# Side-chain swaps in a minibinder against a SpoIIAA-like protein

The target is the SpoIIAA-like protein from Dielma fastidiosa.

Target sequence: MYLIDLVCFDDLSVKQCRIETEEAKDEFLVHCLFDERAVIGIGDSMFTAFQKLMDQLYSMHYGMNCQGAKQNAMQSAMAYASDKIYLLTLGQQAMKKDLVSMFEPVELTMYCRSDEQLEYAQQWLASL

Starting binder sequence: MISERLLEKLKEKGVPDLNSFYSMMSRFFREQKRRRRAAGLEDDEDAKAEIAADGRAFLADFFGGEDNADIVETAARFFILV

The structures here are computed, so every effect on binding is a prediction rather than a measurement.

## Trial 1: M1W + F78M

M1W + F78M is predicted to leave binding about the same, so the starting design remains the current lead. In binder helix 4, F78 lies against target A121, W124 and L125, whereas methionine reaches only L125. At the binder's N-terminus, M1 grazes target A126, and tryptophan finds no lasting partner. The thinner hydrophobic contact has no apparent net cost.

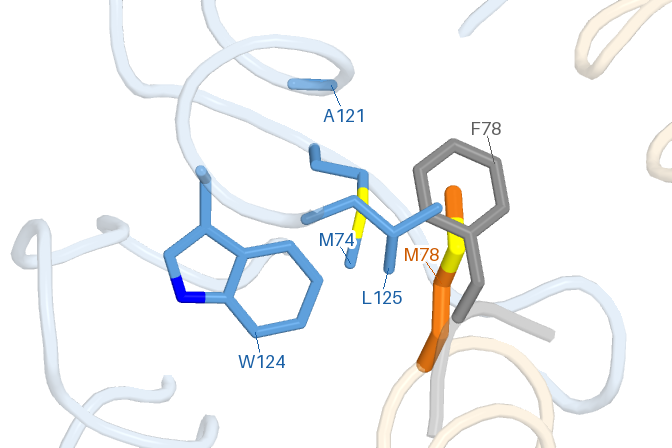
F78M beside target A121, W124 and L125, with the old side chain in gray, the new one in orange and target residues in blue. These views use one predicted model apiece and draw its polar contacts as dashes; some don't hold up in repeat predictions, and the text doesn't count them.

## Trial 2: K48F + V82Y

The predicted effect of K48F + V82Y is neutral, and neither swap is kept. Both original residues only skim the target. Phenylalanine in binder helix 3 now rests on target M78, while the C-terminal tyrosine meets target L99 and forms backbone hydrogen bonds to target S76 and Y86. Extra contact evidently need not mean a better design.

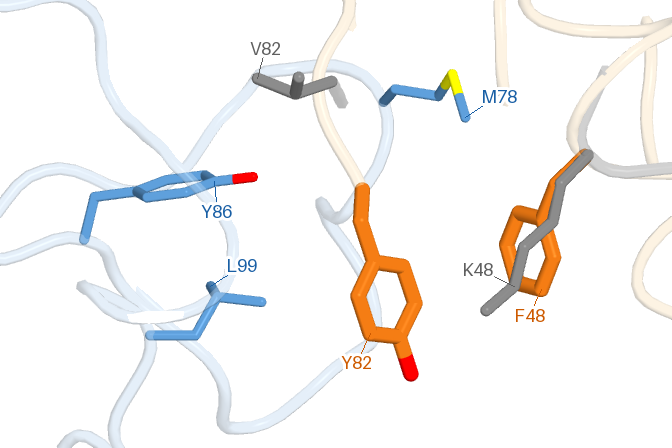
V82Y and K48F near target M78, Y86 and L99, with the old binder superimposed on the new pose.

## Trial 3: S3V + R34F

S3V + R34F is predicted to improve binding greatly, and this variant becomes the current lead. In binder helix 1, serine contacts target A126, and valine extends that contact to L125, plausibly a better match for this nonpolar stretch of helix. In binder helix 2, R34 gives up a salt bridge with target D26, and phenylalanine makes no persistent contact in its place. Valine offers the easier explanation, but the swaps arrive together and neither can take the credit alone.

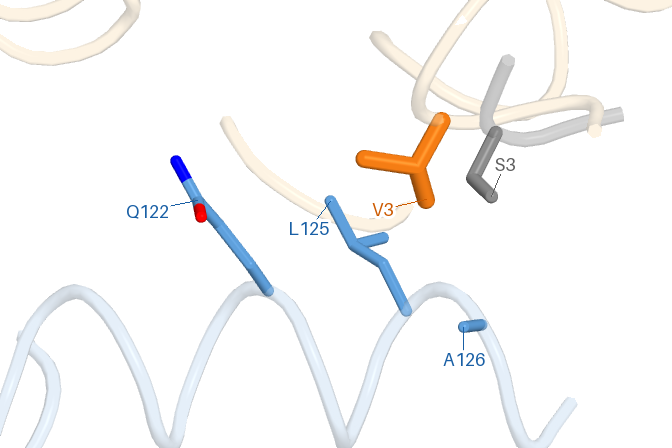
S3V beside target Q122, L125 and A126.

## Trial 4: L81W

L81W is predicted to be harmful and is dropped. Leucine in the binder's tail leans on target Y86, with a backbone hydrogen bond to target S76. Tryptophan spreads across target M78, A79, Y86 and L99, but the hydrogen bond disappears. Fitting the large ring may pull the tail's backbone out of position.

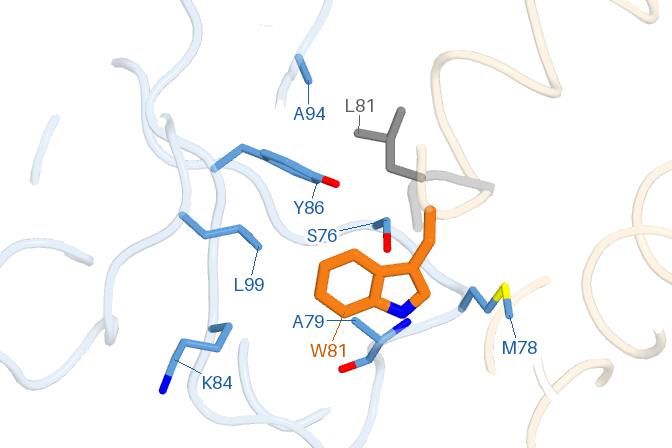
L81W among target S76, M78, A79, Y86 and L99.

## Trial 5: S26K

With S26K, predicted binding hardly moves, and the current lead stands. Serine in binder helix 2 just reaches target D44, S45, A77 and Y80. Lysine settles against them, adding a salt bridge to target D44 and hydrogen bonds to target S45 and T48. The cost of desolvating and ordering a flexible, charged side chain may cancel those gains.

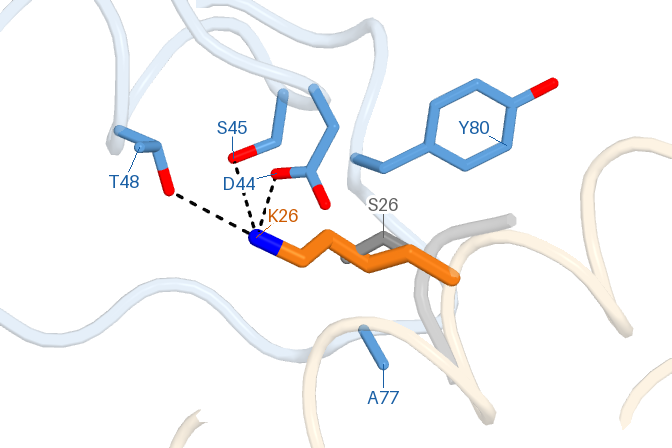
S26K with target D44, S45, T48, A77 and Y80.

## Trial 6: Y22T + R30K

Y22T + R30K, both in binder helix 2, is predicted to be harmless but is not carried forward. Tyrosine lies along target S45, S76 and A77 and hydrogen-bonds to the backbone of target Q75; threonine merely brushes A77. Lysine keeps arginine's contact with target Y80, forms a salt bridge with target D26 and bonds to the backbone of target K25. Gain may offset loss, or neither may matter much.

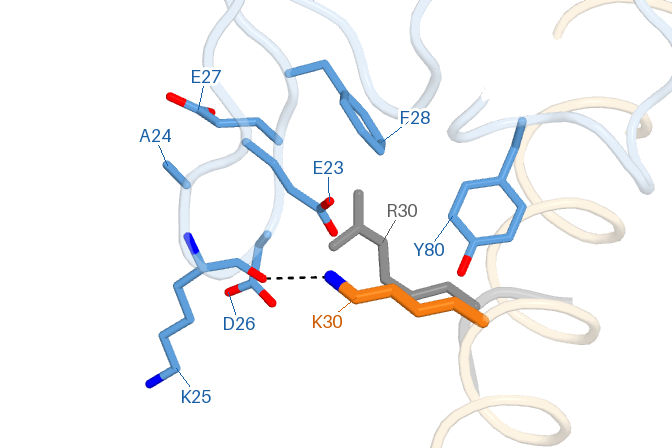
R30K near target K25, D26 and Y80.

## Trial 7: S26V + V82P

The predicted effect of S26V + V82P is positive, and both swaps enter the current lead. Valine sits against target D44, A77 and Y80, which serine scarcely reaches, so it may fill a gap without burying a charge. At the binder's C-terminus, proline loses valine's backbone hydrogen bond to target Y86 and loosens its contact with target M78. This trial alone cannot separate their contributions.

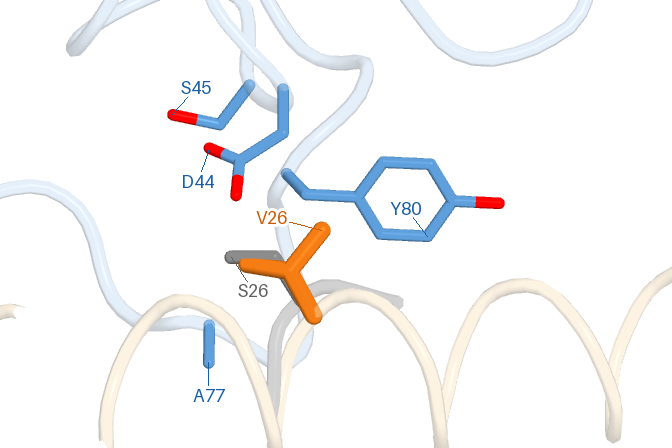
S26V with target D44, S45, A77 and Y80.

## Trial 8: N19E + R77Q

N19E + R77Q makes little predicted difference and is set aside. In binder helix 2, glutamate firms up asparagine's faint contact with target L118. In binder helix 4, glutamine retains arginine's contact with target Q93 and adds target L128. Polar side chains probably gain little from leaning on leucines.

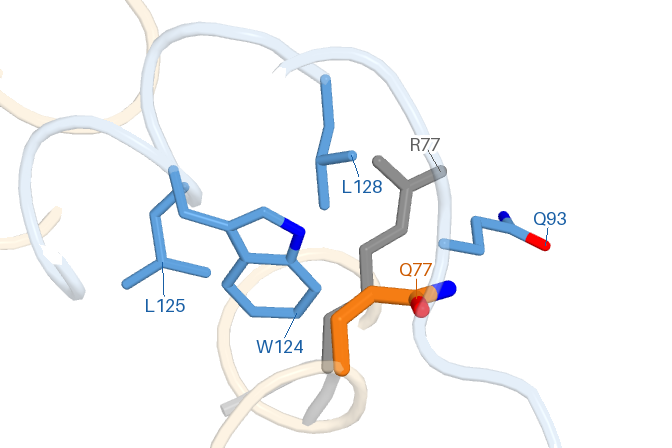
R77Q near target Q93, W124, L125 and L128.

## Trial 9: F79L

F79L is predicted to be helpful and joins the current lead. At the end of binder helix 4, either side chain rests on target A77, but the backbone hydrogen bonds shift from target A77 and M78 to S76 and A77. Binder Y22 leaves target S45 and S76 for M74, binder I80 also picks up target M74, and binder F78 reaches target L118. The smaller side chain seems to let its neighbors settle onto hydrophobic surface.

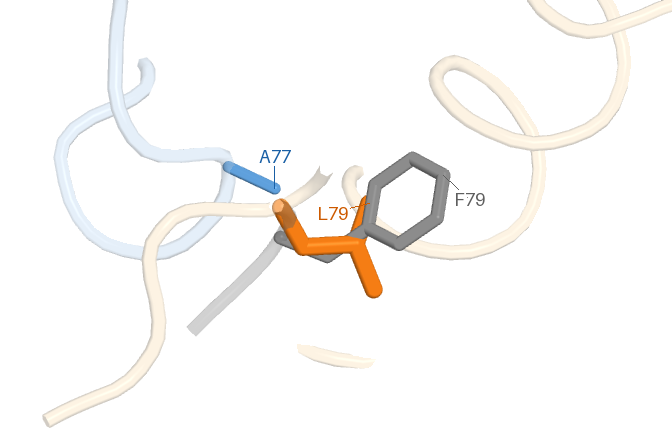
F79L beside target A77.

## Trial 10: R30K + R77E

Predicted binding is essentially unchanged by R30K + R77E, so neither swap stays. Lysine preserves arginine's hydrogen bonds to the backbone of target D26 and D44, along with its contact with target Y80, as befits a conservative swap. Glutamate turns a glancing approach into a hydrogen bond with target Q93 and contact with target L128, without evident benefit.

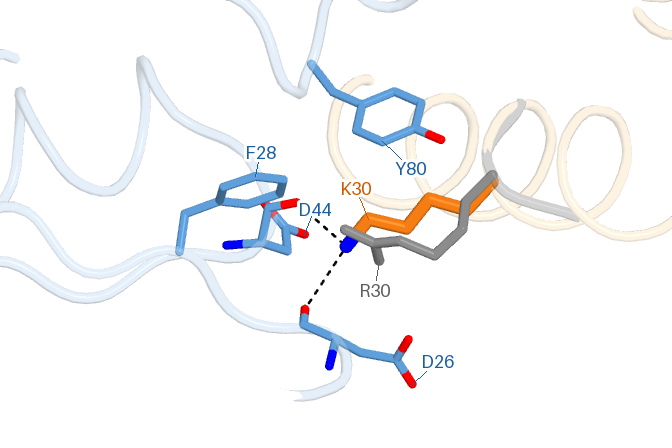
R30K with target D26, F28, D44 and Y80.

## Trial 11: V3W + K48I

V3W + K48I is predicted to impair binding, and the current lead is retained. Tryptophan covers the same target residues as valine, Q122, L125 and A126, while isoleucine, like lysine, only grazes target M78. Elsewhere, binder Y22, T74 and F78 lose target M74, L125 and L118, respectively. Bulk at binder position 3 could be shifting the interface, though the pair leaves the cause open.

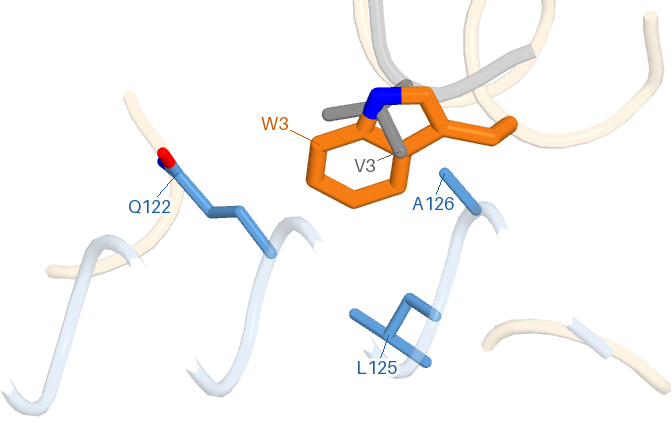
V3W beside target Q122, L125 and A126.

## Trial 12: V3W

On its own, V3W has a negative predicted effect and is discarded. The ring keeps valine's contacts with target Q122 and L125 but loses A126, and binder Y22, T74 and F78 suffer the same losses as in the previous trial. Tryptophan is therefore enough to do the damage, perhaps by propping the binder away from the target helix.

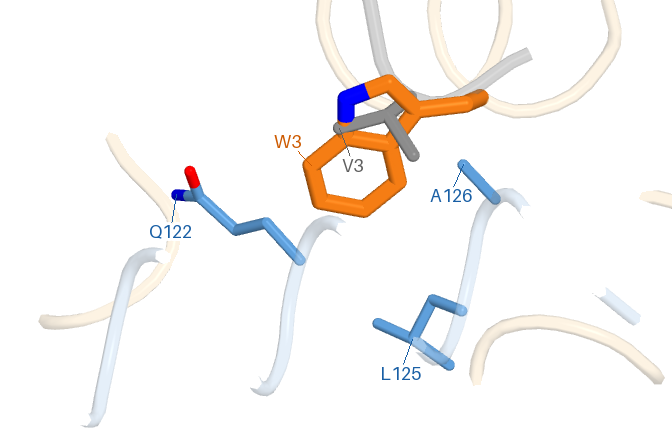
The single swap V3W with target Q122, L125 and A126.

## Trial 13: V26S

The reversion V26S is predicted to be harmful, so valine stays. Close packing against target D44, S45, A77 and Y80 dwindles to a light touch. This isolates a contribution from binder V26. Since lysine earlier does no better than serine, the site appears to reward compact, nonpolar filling rather than contact as such.

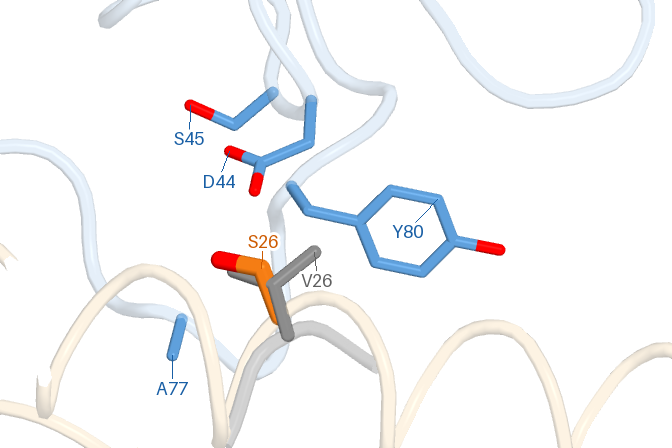
V26S among target D44, S45, A77 and Y80.

## Trial 14: T74F

T74F is predicted to impair binding severely and is rejected. In binder helix 4, threonine and phenylalanine both contact target L125. The differences lie farther off: binder V3 loses target Q122, binder L18 loses target L118, and binder Y22 moves from target M74 to S45 and S76. The ring probably needs more room than this spot offers and displaces the surrounding interface.

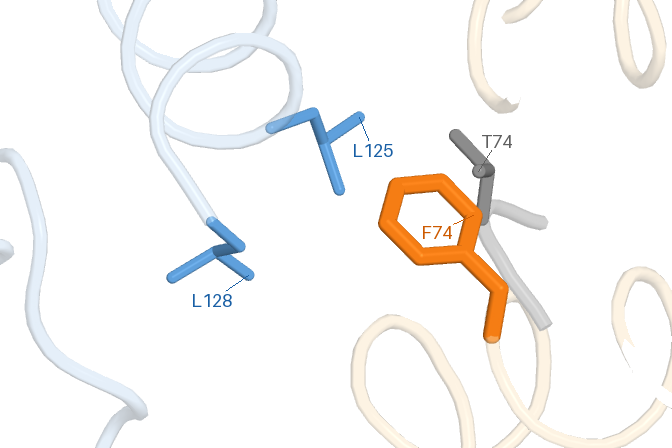
T74F beside target L125 and L128.

## Trial 15: L7V

L7V is predicted to be harmless, though the current lead keeps leucine. In binder helix 1, L7 only brushes target Q122, and the shorter valine has no consistent target contact. There seems to be little here to lose.

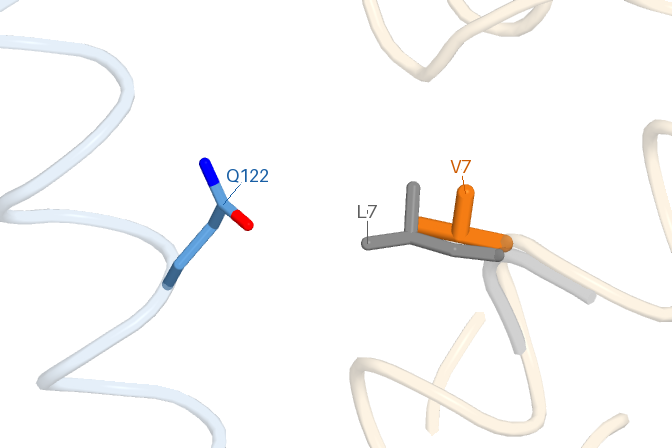
L7V near target Q122.

## Trial 16: N19S

For N19S the predicted effect is neutral, and the swap is not adopted. Asparagine and serine in binder helix 2 both make only marginal contact with target L118, suggesting that this position contributes little.

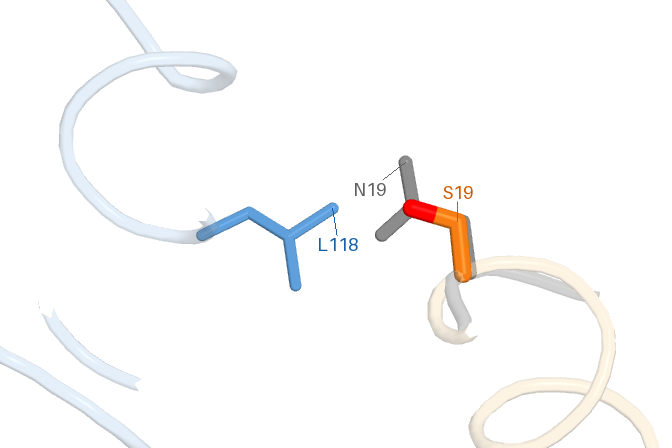
N19S near target L118.

## S3V + S26V + R34F + F79L + V82P

The best design overall carries these swaps. It is predicted to bind far better than the start, and its interface is modeled with confidence.

Final binder sequence: MIVERLLEKLKEKGVPDLNSFYSMMVRFFREQKFRRRAAGLEDDEDAKAEIAADGRAFLADFFGGEDNADIVETAARFLILP

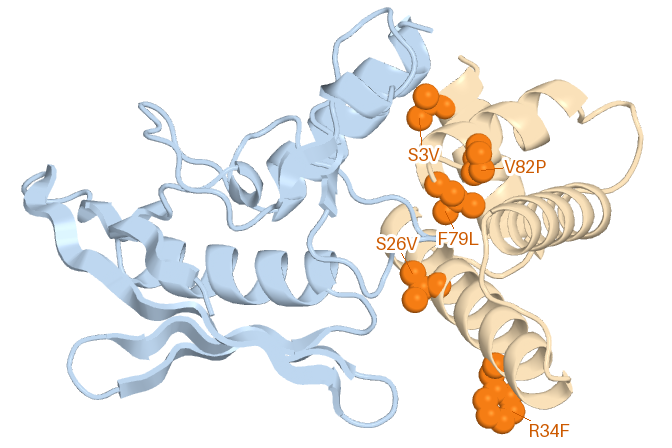
The final complex, with the target in pale blue, the binder in pale orange and side chains that differ from the start as orange spheres.

## What this target wants from a binder

The predictions favor modestly sized nonpolar side chains at closely fitting sites. The clearest cases are binder V26, against target D44, S45, A77 and Y80, and binder L79, against target A77. Binder V3 suits the target helix around L125, although its predicted gain over serine cannot be separated from R34F. Binder L18, T74 and F78 cover more of that helix.

Along the target loop from M74 to Y80, the favored model places binder Y22, F29, I51, A52 and the hydrophobic tail, with backbone hydrogen bonds from binder L79 and I80. Binder S23, R30 and K33 add hydrogen bonds, and lysine appears acceptable at position 30.

The predictions argue against tryptophan at binder positions 3 and 81, serine at 26 and especially phenylalanine at 74. Added contacts at binder positions 19, 48 and 77 bring no predicted benefit in the combinations tried, so preserving the fit of the whole interface looks more useful than enlarging any one residue's reach.